# Substitutions in a nanobody directed at zebrafish WDR83

A loop aspartate, ringed by hydrogen bonds from the binder's CDR2, is the most distinctive residue of this site on WD repeat domain-containing protein 83 (wdr83) from Danio rerio. The binder is a nanobody (VHH). All structures and binding effects described here are computed rather than measured.

Target sequence: MAFPQPRPQAPQLPQHLWRTVDCQQGAVRAVRFNADGNYLLTCGSDKSLKLWSVSRGTLLKTYSGHGYEVLDADGSYDNSQLCSCSSDKTVILWDVASGQVTRKLRGHAGKVNCVQFNEEATVMLSGSIDGTVRCWDTRSRRMEPIQILDESQDGISSLKVSEHELLTGSVDGRVRRYDLRMGQLQVDYIGSPITCVCFSRDGQCTLSSSLDSTVRLLDKSTGEMLGEYSGHVNKGYKLDCCLTDKDTHVLSCSEDGHVYYWDLVEGSLTLKLPVGKAVVQSLSFHPTEPRLLTSMEGRVQVWGAEPEDAAENES

Starting nanobody: QVQLVETGGGLVQPGGSLRLSCTASGFTFSTYWMNWVRQAPGKGLEWLSGISSGGSYTSYADSVKGRFTISRDNAKNTLYLQMNSLQPDDTAVYFCARSPYEWELPEGYFDSWGQGTQVTVSS

Predicted starting complex, target first:
Amino acid sequence: MAFPQPRPQAPQLPQHLWRTVDCQQGAVRAVRFNADGNYLLTCGSDKSLKLWSVSRGTLLKTYSGHGYEVLDADGSYDNSQLCSCSSDKTVILWDVASGQVTRKLRGHAGKVNCVQFNEEATVMLSGSIDGTVRCWDTRSRRMEPIQILDESQDGISSLKVSEHELLTGSVDGRVRRYDLRMGQLQVDYIGSPITCVCFSRDGQCTLSSSLDSTVRLLDKSTGEMLGEYSGHVNKGYKLDCCLTDKDTHVLSCSEDGHVYYWDLVEGSLTLKLPVGKAVVQSLSFHPTEPRLLTSMEGRVQVWGAEPEDAAENES
Amino acid sequence: QVQLVETGGGLVQPGGSLRLSCTASGFTFSTYWMNWVRQAPGKGLEWLSGISSGGSYTSYADSVKGRFTISRDNAKNTLYLQMNSLQPDDTAVYFCARSPYEWELPEGYFDSWGQGTQVTVSS
């Protein structure tokens, strides 16, 4: 087994720019790693979804079929399918290889802000400004949702699926965690519109960002607030937050053109990464490596923990 | 087909109150963030207040915070602005406006507007 860090105790944080991709999609509303982290998806205000090789920074395929901006997307675990959602009020299921629309799912009464497959890719989950989460069967020819969750008093901004659990964030200032097998619901009141939610990698905590420019870490089982992270600017945009690949740091996008990193435990600011001079709207952290995607306007950047080797840059 | 109609304007004395209404049709009102904007004589547009699609989040310009209250009734497709402690510099045409974006409020950019209602504050 080779040891990856011959130098002293430097943090394993993606802070070195590896690639810049000008996506030619207008504004990139969301950037997402696929499940294995080898590909990335870009959601364009020009109505397109694009798939790229992370290592090469090269375009692999363009998916056209949405009538308005693409707001979010996800790839299935086996890389065979994509799902996407849009201001056109639809969710689309795509065949990756052919680029064909498998299904175009209607029913949401307003724009669809977030979408994700469950782990087995048997279900897509979508959240909308209409305040509902809808569950869609990927294997059936049925065009109706198999379940509608309407607990939220305002729009759904973010959702994440882990095993049998669904985590949602709403403009109503609440983070909701559904146990989809048992039909149970836990509600955590944050008090400000939620912009992004996620689980910790170990599954024991939840993280939320909100329009009070604060990211909060909660114990999943007790609801106790374990950490509170601020200093960034989140006052009017649906900005992403996440945890690092090993749950050591909390990250957030910011309206000031930076990505902020806080030590999870100490709560102290570790890094203020300058991405540019516009709103950093989206980020995605690699599932297993210290690698970060950021989007700002029409540009996506790939960040690594160490400078890229000169030999790789020549290839 | 989108239509926004403001009512409730008029003449009021300084310190008085008015309640403006905006009736919406031609779109799914409950899935749009809504706003109030005013234009004083000879001045540019001034954003006053916004409200989320479900009504759970409201925001206000500093010039009206504490005096104005935005609300909505999605069952009646109606947006409201309660205006208290009115002063002569509140004299303006008041518009309701539909936002194309839920998270960002670009200055002066809304995709649908009402015709406006005149509010005049004078003694």
């Amino acid at each position: 087994m080779a040891f990856p860090q011959p130098r002293p105790q430097a943090p394993q944080l993606p802070q070195h720019l590896w690639r810049t991709v000008d996506c030619q999609q207008g504004a990139v509303r969301a950037v997402r790693f696929n499940a294995d982290g080898n590909y990335l998806l870009t959601c364009g205000s020009d109505k397109s979804l694009k798939l790229w090789s992370v290592s090469r920074g090269t375009l692999l395929k363009t998916y056209s079929g949405h009538g308005y901006e693409v707001l979010d997307a996800d790839g299935s675990y086996d890389n065979s399918q994509l799902c996407s959602c849009s201001s056109d009020k639809t969710v689309i299921l795509w065949d990756v290889a052919s680029g064909q629309v498998t299904r175009k799912l209607r029913g949401h009464a307003g724009k669809v802000n977030c979408v994700q497959f469950n782990e087995e890719a048997t279900v897509m989950l979508s959240g909308s400004i209409d305040g509902t989460v809808r569950c869609w069967d990927t294997r059936s020819r049925r065009m109706e949702p198999i379940q509608i969750l309407d607990e939220s008093q305002d729009g759904i901004s973010s959702l994440k699926v882990s095993e049998h659990e669904l985590l949602t964030g709403s403009v109503d200032g609440r983070v909701r965690r559904y146990d989809l097998r048992m039909g149970q619901l836990q509600v955590d009141y944050i008090g400000s519109p939620i912009t992004c939610v996620c689980f910790s990698r170990d599954g024991q905590c939840t993280l939320s960002s909100s329009l009070d420019s604060t990211v909060r870490l909660l114990d999943k089982s007790t609801g106790e607030m374990l950490g509170e992270y601020s200093g960034h600017v989140n006052k009017g945009y649906k900005l992403d937050c996440c945890l690092t690949d090993k749950d050591t740091h909390v990250l957030s996008c910011s309206e000031d053109g930076h990505v902020y990193y806080w030590d999870l435990v100490e709560g102290s600011l570790t890094l203020k990464l300058p991405v540019g001079k516009a709103v950093v709207q989206s980020l995605s952290f690699h599932p297993t490596e210290p690698r970060l995607l950021t989007s700002m306007e029409g540009r996506v950047q790939v960040w690594g923990a160490e400078p890229e080797d000169a030999a790789e840059n020549e290839s | 087909q989108v239509q926004l109609v403001e009512t409730g304007g008029g003449l009021v004395q300084p310190g008085g109150s008015l309640r403006l209404s905006c009736t919406a049709s031609g779109f799914t009102f409950s899935t749009y963030w809504m706003n109030w904007v005013r234009q004083a004589p000879g001045k540019g547009l001034e954003w006053l207040s916004g409200i989320s699609s479900g009504g759970s989040y409201t925001s206000y310009a500093d010039s009206v915070k504490g005096r104005f209250t935005i609300s909505r009734d999605n069952a009646k497709n109606t947006l409201y602005l309660q205006m208290n402690s009115l002063q002569p510099d509140d004299t303006a045409v008041y518009f309701c406006a539909r936002s194309p974006y839920e998270w960002e409020l670009p200055e002066g950019y809304f995709d649908s507007w009402g015709q406006g209602t005149q509010v005049t504050v004078s003694s």

Numbering runs sequentially along each chain and follows no antibody scheme. The aspartate is target D154, which hydrogen-bonds to binder S52, S53 and S56 and to the backbone of G54 through S56. Binder T31 rests on target A109, G110, I129 and D130, binder W33 on target V171, and binder Y57 on target P193 and L211.

In CDR3, E102 pairs with target K111, while W103 lies against target S157, V171, T195, L211, Y237 and K238. Binder E104 forms a backbone hydrogen bond with target G236 and leans on target Y237. Every substitution is in the binder, and each mutant is built on and compared with the reference, meaning the best design so far.

## Y101->D

With Y101->D in CDR3, predicted binding is essentially unchanged. The tyrosine only grazes target R29 and E69, and the aspartate only grazes target K111, so one marginal contact replaces another. Binder E104 gains a salt bridge to target R29 and binder E107 a hydrogen bond to target Y237, while binder W103 trades target S157 for G236. The starting design remains the reference.

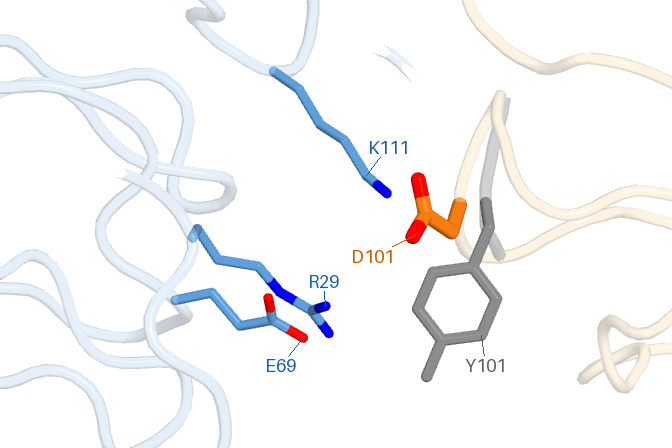
Y101->D beside target R29, E69 and K111, with the old side chain in gray, the new one in orange and target residues in blue. Throughout, dashed lines are the polar contacts of just the one model drawn; some don't hold up in repeat predictions, and the text doesn't count them.

## Y101->D + S112->Y

The CDR3 pair Y101->D + S112->Y is slightly favored by the calculation. Here D101 forms a salt bridge with target K111, and this charge pairing may account for the gain. Position 112 has no lasting target contact as either residue, so the contacts do not explain why the pair does better than the aspartate alone. Both substitutions pass into the new reference.

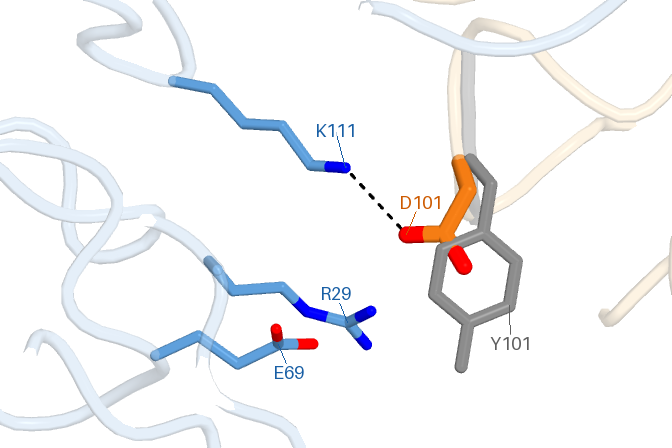
The Y101->D substitution of this mutant, with target R29, E69 and K111.

## S99->V + E107->Y + Y109->S

The modelled interaction stays about level after S99->V + E107->Y + Y109->S. None of the original CDR3 residues steadily engages the target, and of the replacements only Y107 does, settling against target Y237. Binder D101 switches its salt bridge from target K111 to R29, which binder E104 also engages, and binder E102 loses its hydrogen bond to target N113. These gains and losses may cancel, and the reference is kept.

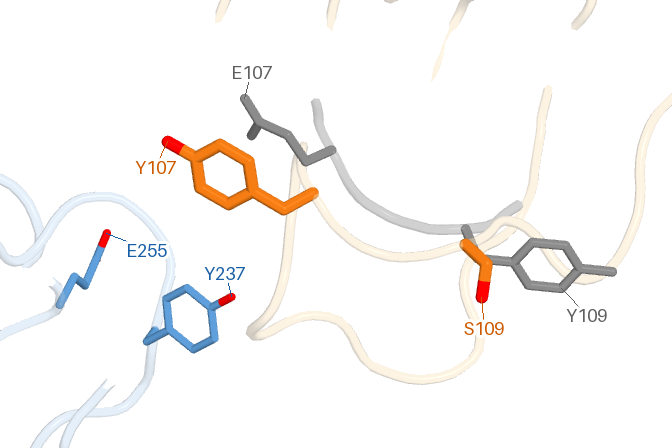
E107->Y and Y109->S, with target Y237 and E255.

## T28->D + E107->Y + Y109->S

T28->D + E107->Y + Y109->S makes no clear difference to predicted binding. In CDR1, D28 brushes target A109 just as the threonine does. In CDR3, Y107 only skims target Y237 and E255, and position 109 stays out of steady contact. Binder E104 pairs with target R29 and binder L105 gains a backbone hydrogen bond to target G236, but the bridge from D101 to target K111 is lost. The mutant is not carried forward.

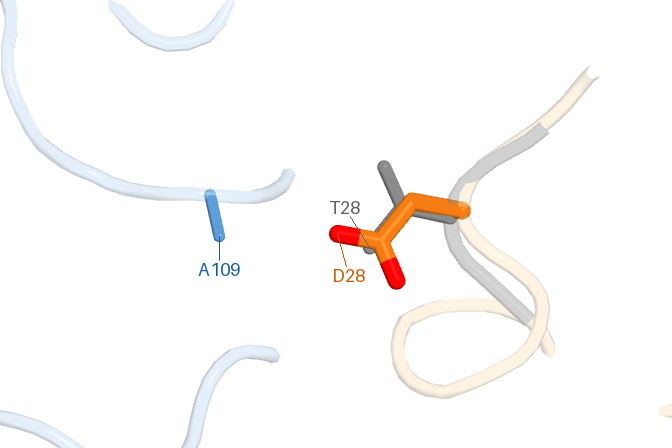
T28->D, with target A109.

## G54->Q + P100->E + E102->Y

Predicted binding is reduced by G54->Q + P100->E + E102->Y, even though each new side chain finds a partner. In CDR2, Q54 keeps the backbone bond to target D154 and adds packing against target Q153 and D154. In CDR3, E100 forms a salt bridge with target K111, where the proline has no steady contact.

Binder Y102 gives up the glutamate's contacts with target N113 and I129. It lies instead against target S157, V171, L211, Y237 and K238, and hydrogen-bonds to the target backbone at I194 and Y237. This is largely the surface used by binder W103, which loses target S157, V171 and T195. Competition between the aromatic rings is a plausible cause, although no substitution is isolated. The reference stands.

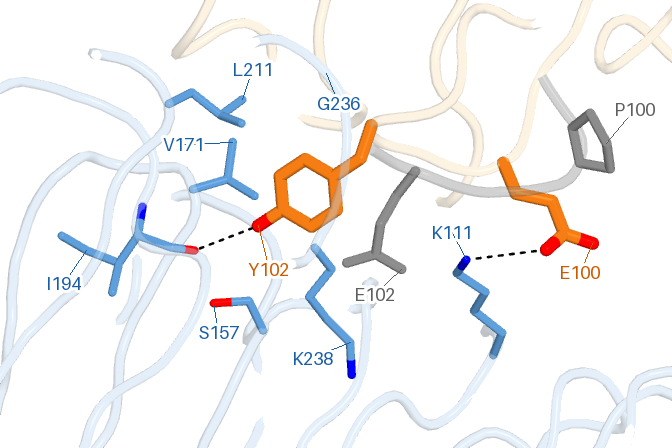
E102->Y and P100->E, with the old binder laid onto the new pose, among target K111, S157, V171, I194, L211, G236 and K238.

## S52->Q + Y57->H + E102->W

The calculation strongly disfavors S52->Q + Y57->H + E102->W. In the reference, CDR2 residue S52 hydrogen-bonds to target D154, Y57 covers target P193 and L211, and CDR3 residue E102 meets target N113 and I129. The mutant cannot be placed reliably on the target, so its contacts are unknown. Disturbing several working contacts at once may be too much, but the loss cannot be assigned to any one change. None is retained.

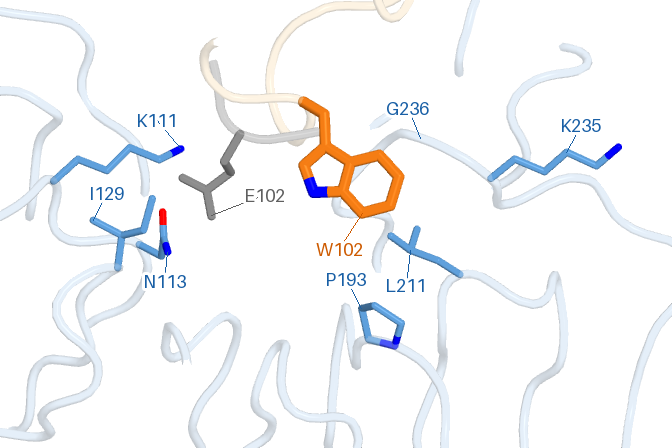
E102->W, with target K111, N113, I129, P193, L211, K235 and G236.

## D101->E

With D101->E, the modelled interaction gets slightly weaker. The aspartate pairs with target K111, whereas the glutamate, longer by a methylene group, pairs with target R29 and comes close to target E69. Repulsion from that carboxylate, along with loss of the lysine partner, may outweigh the new bridge. The reference keeps D101.

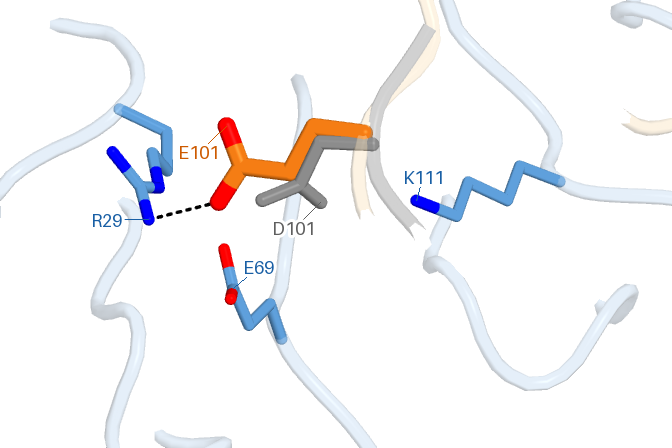
D101->E, with target R29, E69 and K111.

## S59->Y + S99->L + P106->E + E107->Y + Y109->S

S59->Y + S99->L + P106->E + E107->Y + Y109->S improves predicted binding. Position 59 lies in CDR2 and the others in CDR3, and none holds a steady target contact before or after. The contact gained is elsewhere, a salt bridge from binder E104 to target R29, but it also appears in mutants with no predicted gain. The contacts therefore leave the result unexplained, although an effect on loop conformation is conceivable, since proline restricts the backbone. The whole set enters the new reference.

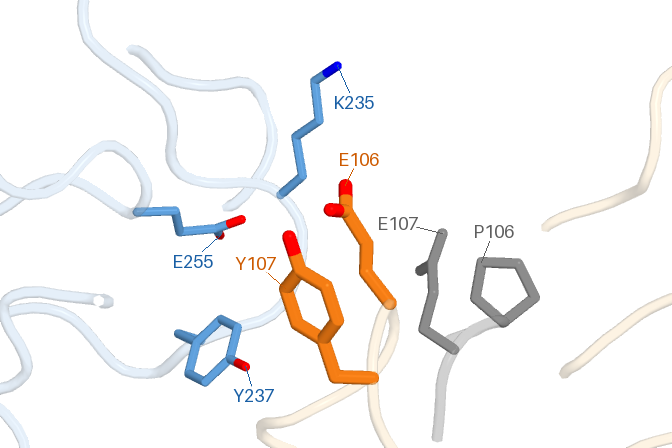
P106->E and E107->Y, with the old binder laid onto the new pose, alongside target K235, Y237 and E255.

## S56->T

The calculation is about neutral toward S56->T in CDR2. Threonine retains a hydroxyl, preserving the hydrogen bonds to target D154 and the packing against target D154 and D172, and its larger side chain also reaches target Q153. Meanwhile binder E104 loses its bridge to target R29 and its packing against target Y237, which may offset any benefit. The reference does not change.

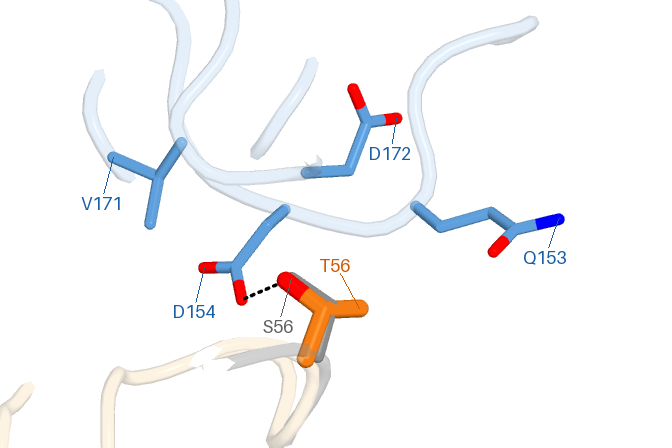
S56->T, with target Q153, D154, V171 and D172.

## T28->E + S30->R + S56->T

For T28->E + S30->R + S56->T, predicted binding is much the same as for the reference. In CDR1, position 28 remains at the fringe of target A109, while R30 hydrogen-bonds to the backbone of target D130, a contact the serine lacks. T56 again adds target Q153 to the contacts made by S56. Binder E104 exchanges its bridge to target R29 for a hydrogen bond to target Y237. With no net predicted gain, the mutant is set aside.

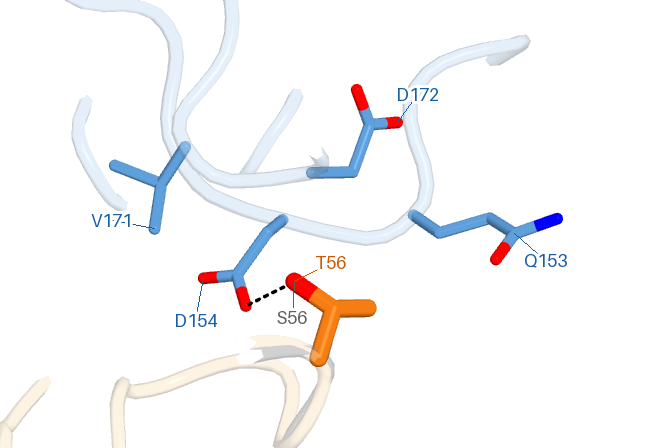
The S56->T substitution of this mutant, with target Q153, D154, V171 and D172.

## L105->M

L105->M leaves the modelled interaction about as strong as before. Both side chains at this CDR3 position rest on target G236, which suggests that either nonpolar residue can cover the glycine. Binder E104 loses its bridge to target R29 and its packing against target Y237 without evident cost. Leucine stays in the reference.

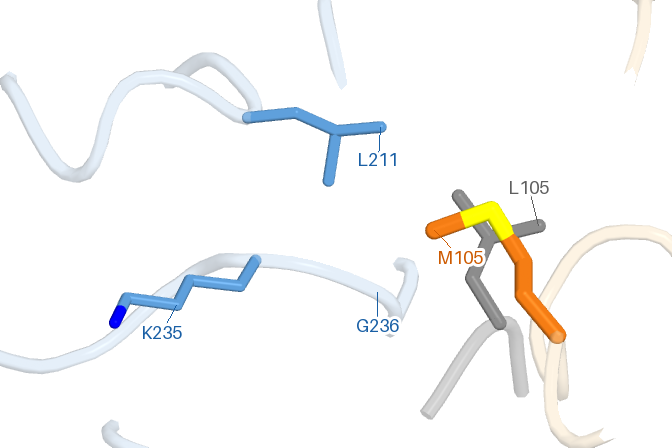
L105->M, with target L211, K235 and G236.

## W103->T

The modelled interaction gets far weaker with W103->T. The tryptophan's broad indole spans target S157, V171, T195, L211, Y237 and K238, whereas the small threonine makes only a glancing contact with target K111.

The disruption extends to other residues. Binder D101 and E102 both lose their salt bridges to target K111, although D101 gains a backbone hydrogen bond to it. E102 pairs instead with target R29, close to the like charge of target E69, and binder S53 comes off target I129. The tryptophan thus appears both to bury a substantially nonpolar surface and to hold its neighbors in position. It remains in the reference.

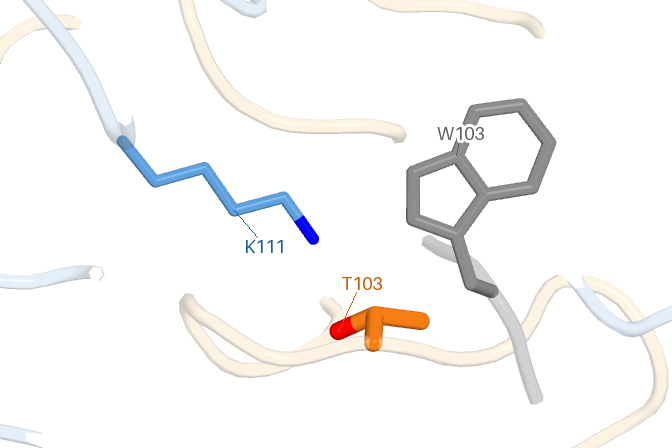
W103->T and target K111, with the old binder laid onto the new pose.

## S30->R + L105->M

S30->R + L105->M is neither clearly favored nor disfavored by the calculation. Replacing a serine with no steady contact, R30 merely brushes target A109 and D130, and M105 sits on target G236 as the leucine does. The interface is little altered, and the reference is kept.

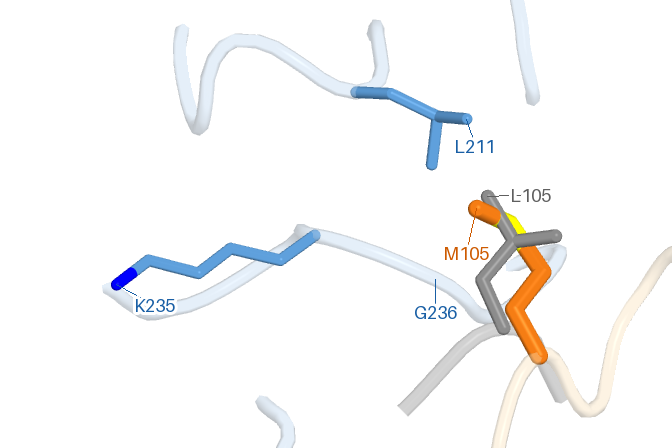
The L105->M substitution of this mutant, with target L211, K235 and G236.

## S30->R + S56->T + Y107->S

With S30->R + S56->T + Y107->S, predicted binding is slightly improved. R30 gains light contact with target A109 and D130, and T56 keeps the bonds to target D154 while adding target Q153. Position 107 has no lasting contact as either residue. S56->T is neutral alone, S30->R otherwise occurs in neutral mutants, and Y107->S is not tested separately, so the source of the small gain is unclear. This mutant becomes the reference.

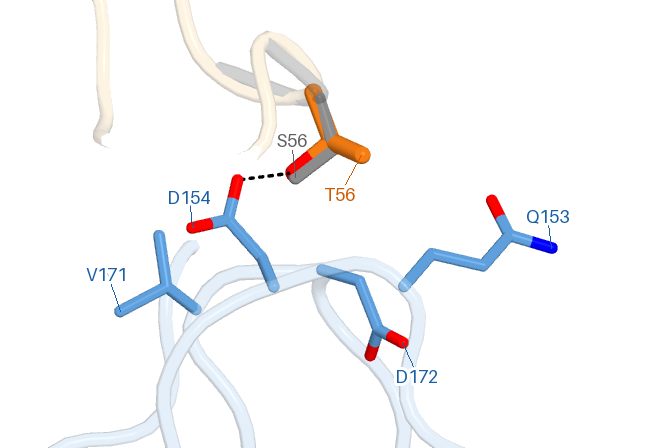
S56->T in this mutant, drawn with target Q153, D154, V171 and D172.

## The final design

The last reference is the best design overall, and its predicted binding is greatly improved over the start, with a confidently modelled interface. It carries S30->R + S56->T + S59->Y + S99->L + Y101->D + P106->E + E107->S + Y109->S + S112->Y.

Final nanobody: QVQLVETGGGLVQPGGSLRLSCTASGFTFRTYWMNWVRQAPGKGLEWLSGISSGGTYTYYADSVKGRFTISRDNAKNTLYLQMNSLQPDDTAVYFCARLPDEWELESGSFDYWGQGTQVTVSS

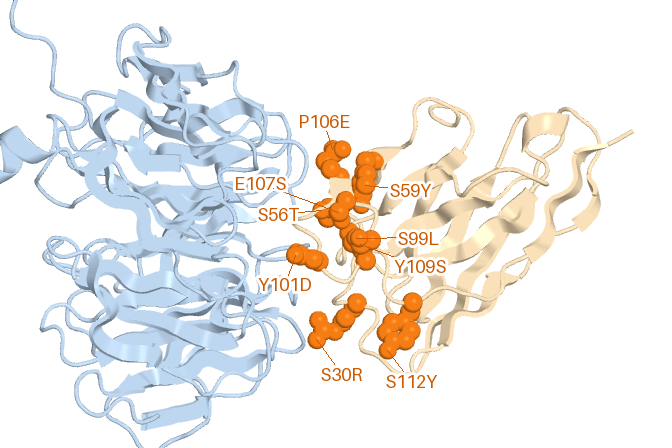
The whole final complex, with the target in pale blue, the binder in pale orange and side chains that differ from the start as orange spheres.

## What this target wants from a binder

The predictions most clearly favor a large aromatic side chain at binder position 103, where tryptophan covers the surface around target V171, L211 and Y237. Beside it they favor acids facing target K111: glutamate at 102, which also reaches target N113, and aspartate, slightly preferred to glutamate, at 101.

The favored designs all keep small CDR2 residues at 52 through 56, offering hydroxyl and backbone hydrogen bonds to target D154, with serine or threonine at 56. They also retain the packing of binder T31, W33 and Y57, although these are not tested singly. In the final model, the backbone of binder 104 and 105 bonds to target G236, and leucine or methionine appears acceptable at 105.

The calculations disfavor shrinking W103 to threonine, placing an acid near target E69, and both combinations that put an aromatic residue at 102. Acids at binder 28 show no predicted benefit in the combinations tried. Extra contacts alone are a poor guide, because predicted gains come with the central contacts preserved, and the clearest one arises from positions that make no steady contact with the target.